The target was a cyclophilin-like domain-containing protein from Erysipelotrichaceae.

Target sequence: MLLCGCAGTQNEMAEKGKEMKKEMELCINGEQSMVRWEENETVSGLMDMLDEEGPIDISMHLYGGFEQVGDLGRDLISSDKRITTSPGDIVLYQGNQIVVFFGSNTWEYTRLGTITDGSQQKLEADDVTISLKKRD

Starting antibody Fv, with VH and VL each numbered sequentially: VH: QVQLVQSGAEVKKPGASVKVSCKAFGYTFTDYYIHWVRQAPGQGLEWVGWINAGAGYTKYAQKFQGRVTMTRDTSISTAYMELSRLRSDDTAVYYCARLSAEPGKRGMDVWGQGTMVTVSS VL: DIQMTQSPSSVSASVGDRVTIACRASQDISNQLNWYQQRPGKAPQLLIYAASNLHSGVPSRFSGSGSGTDFTLTINSLQPEDFATYYCQQFYGYPWTFGGGTKLEIK

Predicted structure:
């Protein structure tokens, strides 16, 4: 298993004083996925959680043939809206479950991000673990 | 009123094709999957496949792969199932059914009335 | 394919009786199982989803239980409208498959 690590020497941002950004990274079974993250309160809350606890691993469960579902282990502030998901979409369901799609559904969700490199195909499997961390 | 209304009965000869329609009423058609399930006379239920009414992608049971095509027309809220190279053992009632969109449910919560397809020489 | 085995294939019972119908999966499907009722000449109707949850409008005399491979549908105090065929159906893996059905007949 390779560790999730888009190690980057991202470095210059301390000089802006008020805006220092670290991007969140997603790995599926230890392999990095390229994700476009939303800019909303919920993603900010998730990033705060990673600051406090470090990287997290989430055991996922294949459900109904469209998605992987994992328990985040706590509630985040959410802003659910009726949306239609697409393969690669990452959402929060009921404030405490991360759902990653390889299919589609229309329901009340809060968007977190979207996989942009097609790696959601890896989700059509048993025994999927995702990992979230802030980039070093 | 939420309902699915299917096209009428068909009588076909072996080797022909049949296309059954399933029109949705009373809900947002593109928010749901439509499943197709068949039932031979006096027999149980058999899953044929599904179509995502919004995105248009499909999944078929392997035994029908290559003979079945599912499509939809979102402008008239209608799903279709076409089965080709018909055989006598394709004689059945063909149902369309809507899959619940609620996470945690993967139940077919609205069914069409069924379309009898008879294949005889 | 995941095989779903129902038993019994038929059962005779009287109004007011309690009836139990079994469904067994050929592999662990967690709770990813539905139950349907089909009255003669009619389309199936959803009764129970995800093993144990009543679909909206279904009378409380119906209940579902089980997880893994063994599942049960129970009907307490049968009513005349309950005489029908009952199917279990798994949604864990493709193709989605149904049990062979259990026909509940009036005694």
């Amino acid at each position: 298993m390779l560790l999730c690590g888009c190690a980057g020497t991202q470095n210059e941002m301390a000089e802006k004083g008020k805006e220092m950004k670290k991007e969140m990274e997603l790995c599926i079974n230890g392999e990095q996925s390229m994700v476009r993250w939303e800019e909303n309160e919920t993603v900010s809350g998730l990033m705060d959680m990673l600051d406090e606890e470090g990287p997290i691993d989430i055991s996922m469960h294949l459900y109904g043939g469209f998605e992987q579902v994992g328990d985040l282990g706590r509630d985040l502030i959410s802003s659910d809206k009726r949306i239609t998901t697409s393969p690669g979409d990452i959402v929060l369901y009921q404030g405490n479950q991360i759902v990653v799609f390889f299919g589609s559904n229309t329901w009340e969700y809060t968007r977190l991000g979207t996989i942009t490199d097609g790696s959601q195909q890896k989700l059509e499997a048993d025994d999927v673990t995702i990992s979230l961390k802030k980039r070093d | 009123q939420v309902q699915l209304v299917q096209s009428g009965a068909e009588v076909k000869k072996p080797g022909a094709s049949v296309k059954v329609s399933c029109k949705a009423f009373g809900y947002t058609f593109t928010d749901y999957y439509i499943h197709w399930v068949r039932q031979a006379p006096g027999q149980g239920l058999e899953w044929v496949g599904w179509i995502n009414a919004g995105a248009g992608y499909t999944k078929y049971a392997q035994k029908f792969q290559g003979r079945v095509t599912m499509t939809r027309d979102t402008s008239i809220s209608t799903a279709y199932m076409e089965l080709s190279r018909l055989r006598s053992d394709d004689t059945a009632v063909y149902y369309c059914a809507r899959l619940s969109a609620e996470p945690g449910k993967r139940g077919m919560d609205v069914w069409g009335q069924g379309t009898m397809v008879t294949v005889s020489s | 394919d995941i095989q779903m085995t129902q038993s019994p294939s038929s059962v005779s019972a009287s109004v007011g009786d309690r009836v139990t119908i079994a469904c067994r999966a050929s592999q662990d499907i967690s709770n990813q199982l539905n139950w349907y009722q089909q009255r003669p000449g009619k389309a199936p109707q959803l009764l129970i989803y995800a093993a144990s949850n009543l679909h909206s409008g279904v009378p409380s005399r119906f209940s579902g239980s089980g997880s893994g491979t063994d599942f049960t549908l129970t009907i307490n105090s049968l009513q005349p409208e309950d005489f029908a065929t009952y199917y279990c159906q798994q949604f864990y893996g493709y193709p989605w498959t149904f049990g062979g059905g259990t026909k509940l007949e009036i005694k």

All structures and binding outcomes described here were predictions drawn from modelled interfaces, not measurements.

The first mutant combined VH D31→L, Y33→V and A101→T, and its predicted affinity was far lower than that of the starting design. Originally, VH D31 formed a salt bridge with target R82, VH Y33 lay against target F66 and hydrogen-bonded to the target S104 backbone, and the VH A101 backbone bonded to target N105. Leucine and valine could not supply those polar side-chain interactions, but no reliable complex was obtained to show what had changed. The starting design remained the current lead.

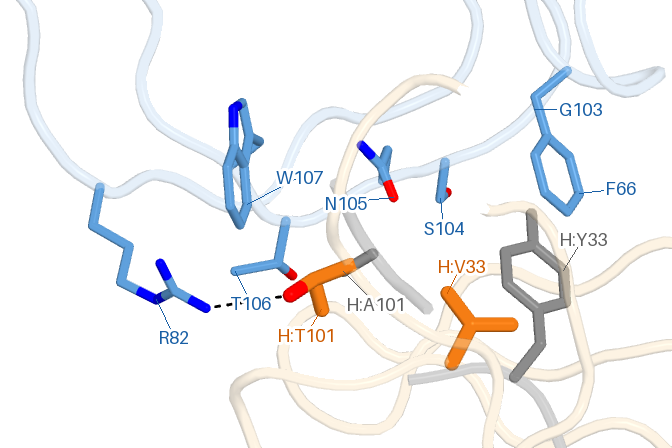
VH Y33→V and A101→T near target F66, S104 and N105, with old side chains in gray, new ones in orange and target residues in blue. Each close-up shows one of several predicted models, with close polar atoms joined by dashes; only those that persist from model to model count as bonds in the text.

VH G104→A with VL W96→S left predicted affinity about the same, and neither was kept. VH 104 lost its backbone hydrogen bond to target Y63, but neighbouring VH P103 gained one, possibly compensating. VL W96 had only grazed target G64, so serine gave up little direct contact.

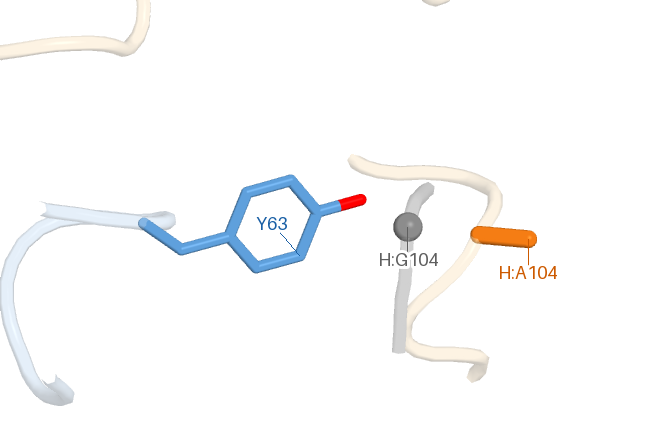
VH G104→A beside target Y63.

A mutant carrying VH L99→Y, VH P103→V and VL Y92→K was predicted to bind far more weakly and was discarded. In the current lead's CDR-H3, L99 rested on target F66 and P103 on target Y93, W107 and Y109, while VL Y92 only brushed target D126. The mutant could not be placed with confidence, so crowding by tyrosine and loss of proline's rigidity were only possible explanations.

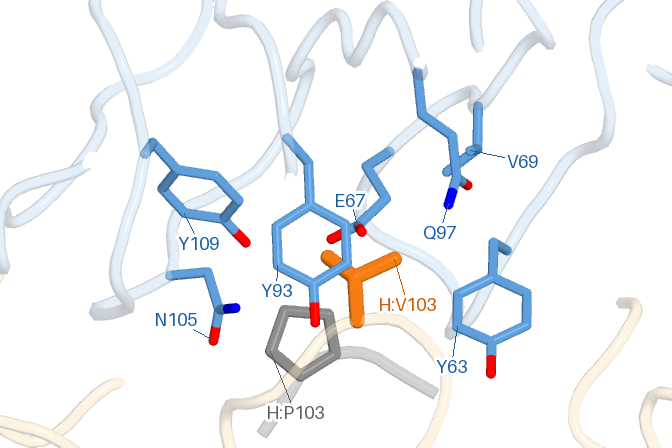
VH P103→V among target Y63, Y93 and Y109.

With VH G54→S, VL S30→Y and VL Y94→S, predicted affinity was higher. In CDR-L1, the new tyrosine reached target H61, where serine had made no lasting contact. VL 94 gave up its packing against target G65, and VH S54 lightly touched target T84. Elsewhere, a salt bridge appeared between VH K59 and target E124. The added ring contact and charge pair may have helped, although no replacement was tested alone. All three entered the current lead.

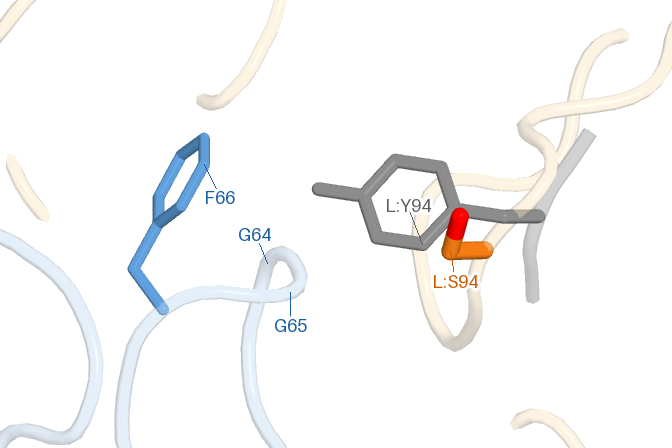
VL Y94→S beside target G64, G65 and F66.

VH D31→S, L99→H and P103→A together gave a far lower predicted affinity and were dropped. No dependable binding geometry emerged. By inference, serine removed the charge paired with target R82, histidine put a polar ring beside target F66, and alanine offered less surface to target Y93, W107 and Y109.

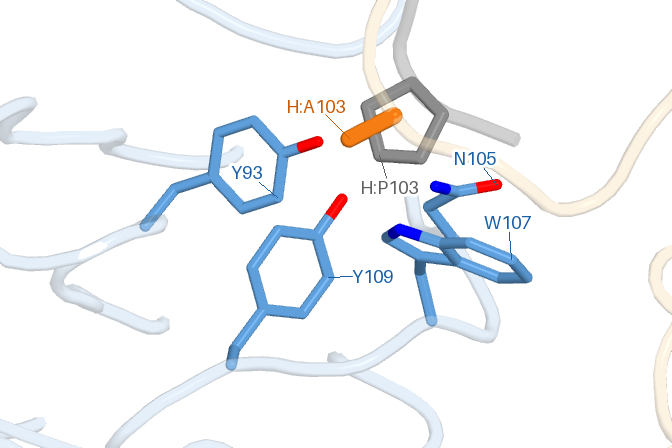
VH P103→A near target Y93, W107 and Y109.

The next mutant, VH Y33→N, E102→F and G104→M with VL F91→Y, was predicted to bind about as tightly as the current lead, which was retained. Despite its size, VH N33 preserved the contact with target F66 and the hydrogen bond to the target S104 backbone. VH F102 stayed against target W107, and VH M104 spread across target Y63, V69 and Y93. However, VL 91 and VH R106 no longer packed against target Y63, so gains and losses may have cancelled.

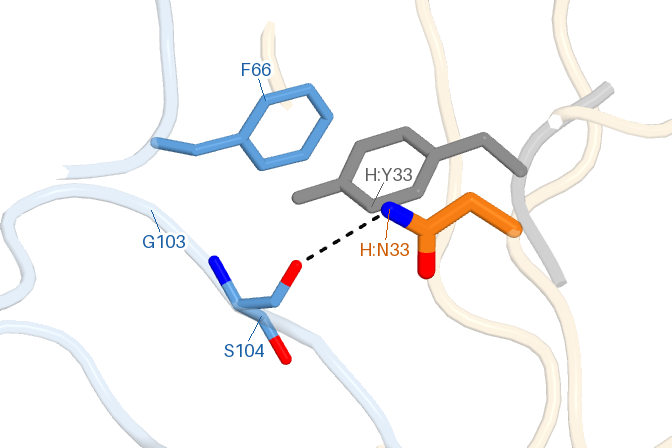
VH Y33→N beside target F66, G103 and S104.

Predicted affinity was lower for VH W50→Y, A101→Q and G104→W, which were not carried forward. VH Y50 still met target F66, VH Q101 added packing and a hydrogen bond with target T106, and VH W104 lay against target Y63 and V69. These apparent gains did not explain the decline.

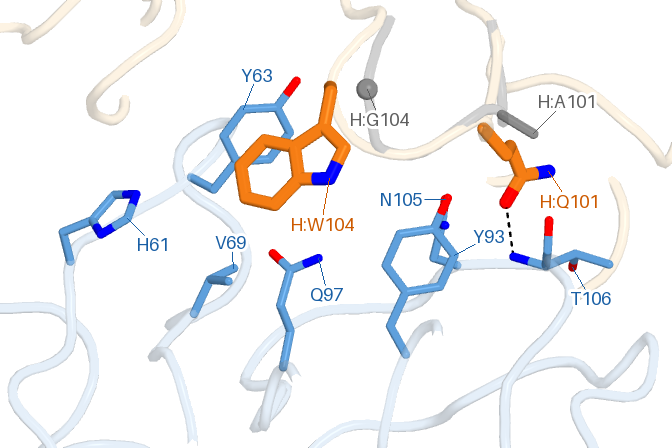
VH A101→Q and G104→W near target Y63, V69, N105 and T106.

Combining VH Y33→W, N52→L and G104→L made no appreciable difference to predicted affinity, and the current lead stood. VH W33 maintained the contact with target F66 and the bond to the target S104 backbone, but VH 33 and 52 both lost their hydrogen bonds to that serine's side chain. VH L104 covered target Y63, V69 and Y93, perhaps offsetting the polar losses with hydrophobic contact.

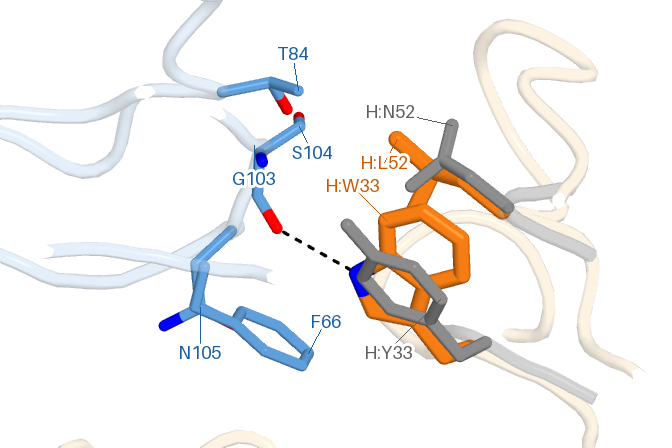
VH Y33→W and N52→L near target F66 and S104.

VH A101→N, E102→P and R106→N produced a mutant predicted to bind far more weakly, and it was set aside. In the current lead, VH R106 lay along target Y63 and F66, formed a salt bridge with target E67 and hydrogen-bonded to target N105. Asparagine lacked both its reach and its charge. Proline at VH 102 might also have distorted the stretch facing target N105 and W107, but the modelled complex was too uncertain to distinguish these causes.

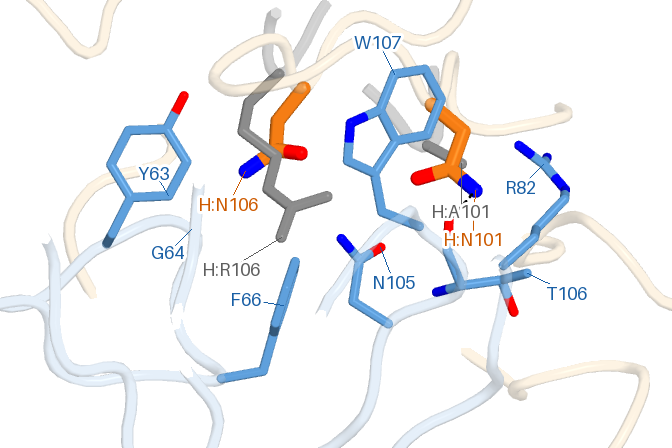
VH R106→N and A101→N near target Y63, F66 and N105.

The pair VH A101→P and VL Q32→I was predicted to make the antibody bind more tightly. VH P101 preserved the backbone hydrogen bond to target N105 and added packing against target W107. VL I32 remained on target Y63 but could not reproduce glutamine's bonds to the backbone of target L62 and G64. Proline rings often sit well against aromatic faces and also stiffen loops, which may have outweighed that loss. Both replacements joined the current lead.

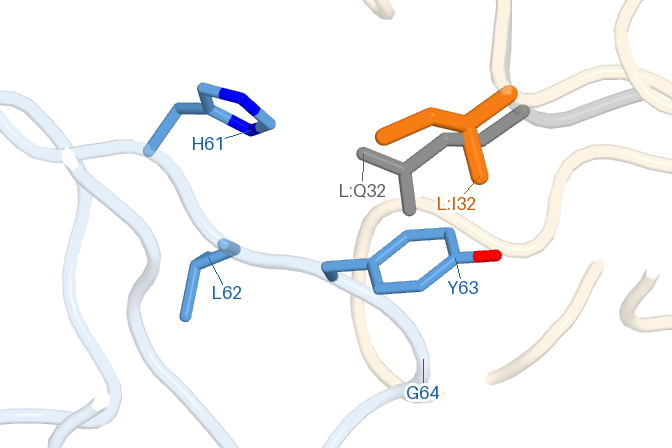
VL Q32→I beside target L62, Y63 and G64.

For VH N52→H, P101→F and E102→Y with VL S94→Y, predicted affinity was far lower, and the current lead was unchanged. VH 52 and VL 94 had made only glancing contacts, whereas VH P101 and E102 had both leaned on target W107. Adjacent bulky rings may not have fitted there, although no trustworthy complex was available to confirm this.

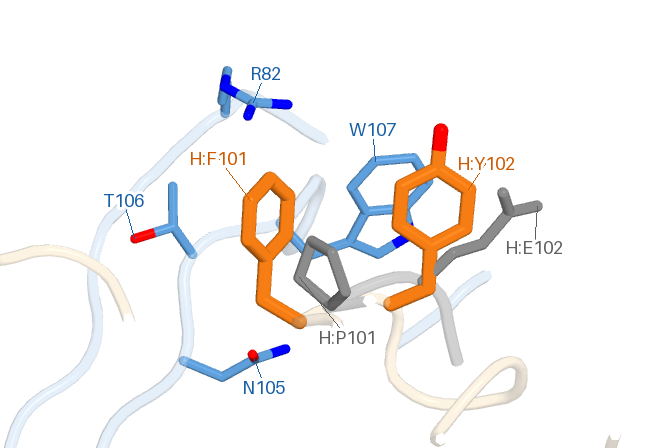
VH P101→F and E102→Y near target N105, T106 and W107.

A mutant with VH Y33→L, VH Y57→M and VL Y92→K was predicted to bind far more weakly and was not kept. VH L33 still touched target F66 but lost the hydrogen bond to the target S104 backbone. VH M57 retained contact with target P87 and S104, and VL K92 formed a salt bridge with target D126 and backbone bonds with target G64 and G65. The missing bond at VH 33 was a plausible contributor, since the tolerated asparagine and tryptophan had both preserved it.

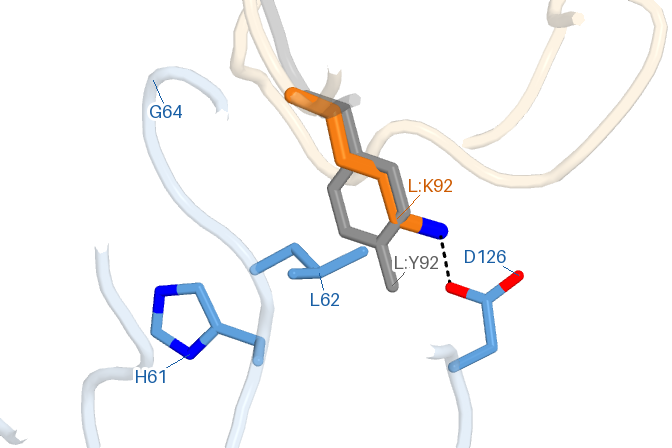
VL Y92→K beside target L62, G64 and D126.

Introducing VH T30→D, VH S54→E and VL Y30→G lowered predicted affinity, so the current lead stayed. VH 30 remained marginal to target T106, and VH E54 made fuller contact with target T84, but glycine at VL 30 abandoned target H61. This was consistent with a useful role for the tyrosine, though the added negative charges could also have contributed.

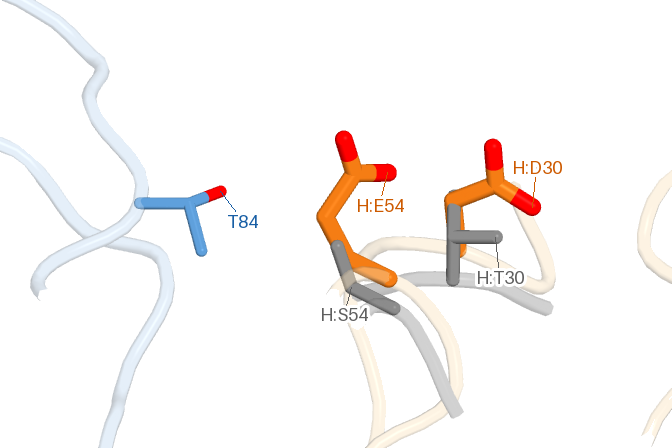
VH S54→E and T30→D with target T84.

VH Y33→N and A55→S, together with VL I32→Q and P95→A, gave a higher predicted affinity. VH N33 held onto target F66 and the target S104 backbone. In CDR-H2, the new S55 and the existing N52 gained hydrogen bonds to target S104, while VH W50 settled against target G103 and S104. The restored VL Q32 regained its bonds to the backbone of target L62 and G64, and VL 95 made no stable contact before or after. The richer polar network probably helped, but no single replacement could be credited. This mutant became the current lead.

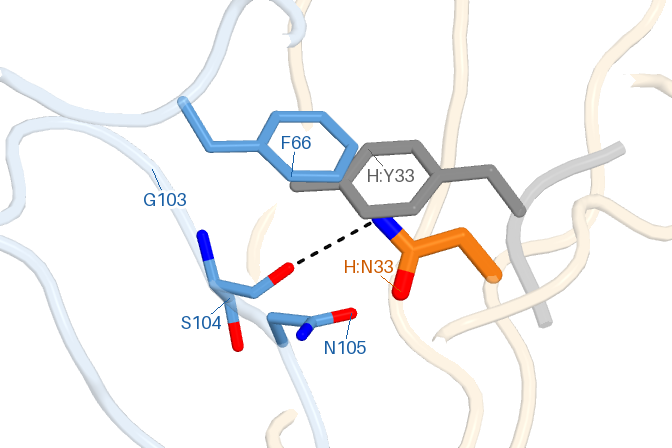
VH Y33→N near target F66, G103, S104 and N105.

With VH W50→L and L99→T plus VL Q32→D and Y92→N, the antibody was predicted to bind far more weakly, and the set was rejected. Both smaller VH side chains lost touch with target F66, as did VH N33, which also lost its bond to target S104. VL D32 traded its bonds to the target backbone for one to target H61. VL N92 bonded to the target L62 backbone but released target D126. Uncovering the hydrophobic ring of target F66 was a likely cost that the new polar contacts did not repay.

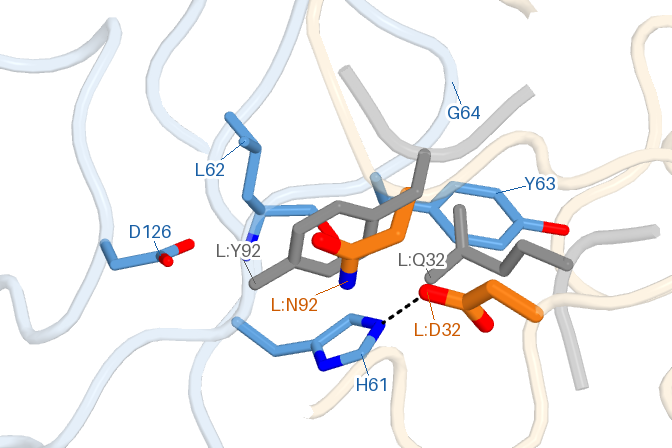
VL Y92→N and Q32→D near target H61, L62, G64 and D126.

Predicted affinity was far lower after VH E102→F, P103→S and R106→Q with VL G93→Y, and none was retained. VH S103 kept contact with target Y93 but not W107. VH Q106 stayed on target Y63 but lost target F66 and the salt bridge to target E67. VH N33 and L99 also came away from target F66. VH F102 still met target W107 and VL Y93 gained target L62, so the changes at VH 103 and 106 seemed the likelier causes.

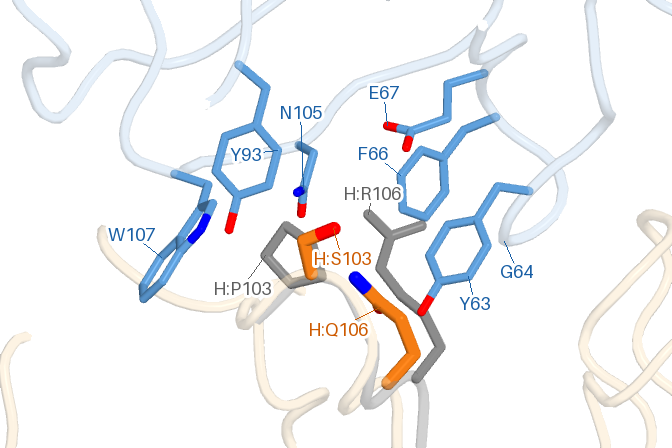
VH R106→Q and P103→S near target F66, E67, Y93 and W107.

The best design overall carried VH Y33→N, G54→S, A55→S and A101→P, and VL S30→Y, Y94→S and P95→A. It was predicted to bind far more tightly than the starting design, with a confidently modelled interface.

Final sequence: VH: QVQLVQSGAEVKKPGASVKVSCKAFGYTFTDYNIHWVRQAPGQGLEWVGWINASSGYTKYAQKFQGRVTMTRDTSISTAYMELSRLRSDDTAVYYCARLSPEPGKRGMDVWGQGTMVTVSS VL: DIQMTQSPSSVSASVGDRVTIACRASQDIYNQLNWYQQRPGKAPQLLIYAASNLHSGVPSRFSGSGSGTDFTLTINSLQPEDFATYYCQQFYGSAWTFGGGTKLEIK

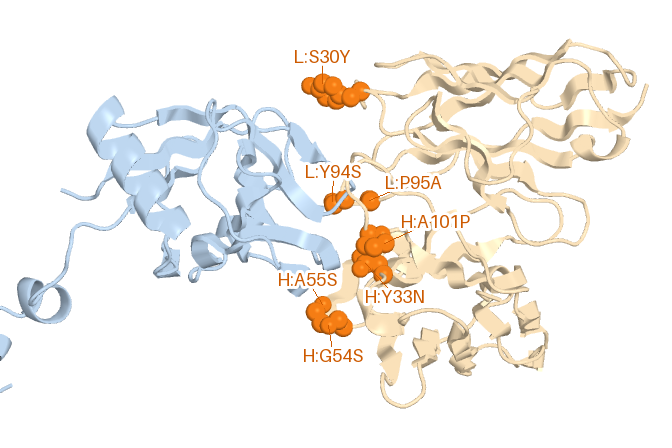
The final complex, with the target in pale blue, the binder in pale orange and side chains that differ from the start as orange spheres.

Because replacements were always made in groups, preferences at single positions remained inferences. The predictions favored hydrophobic cover for target F66 from VH W50 and L99, alongside a long, positive VH R106 that also paired with target E67. They favored compact prolines at VH 101 and 103 against target W107, with the latter also meeting target Y93. Around target S104, they favored a VH 33 side chain able to hydrogen-bond to the backbone, supported by small polar residues at VH 52 and 55, with VH S54 bonding to target T84.

In VL, the favored arrangement had Q32 and the F91 backbone bonding to the target backbone between L62 and G65, and VL Y92 spanning target L62 and D126. VL S94 joined VH K59 at target E124. Tyrosine at VL 30 also appeared useful, although its contact with target H61 was not evident in the final model.

Added bulk at VH 104 brought contacts but no predicted gain, so glycine sufficed. The predictions argued most strongly against sets that put an aliphatic residue at VH 33 or replaced VH D31, L99, P103, R106 or VL Y92, even when new contacts formed elsewhere.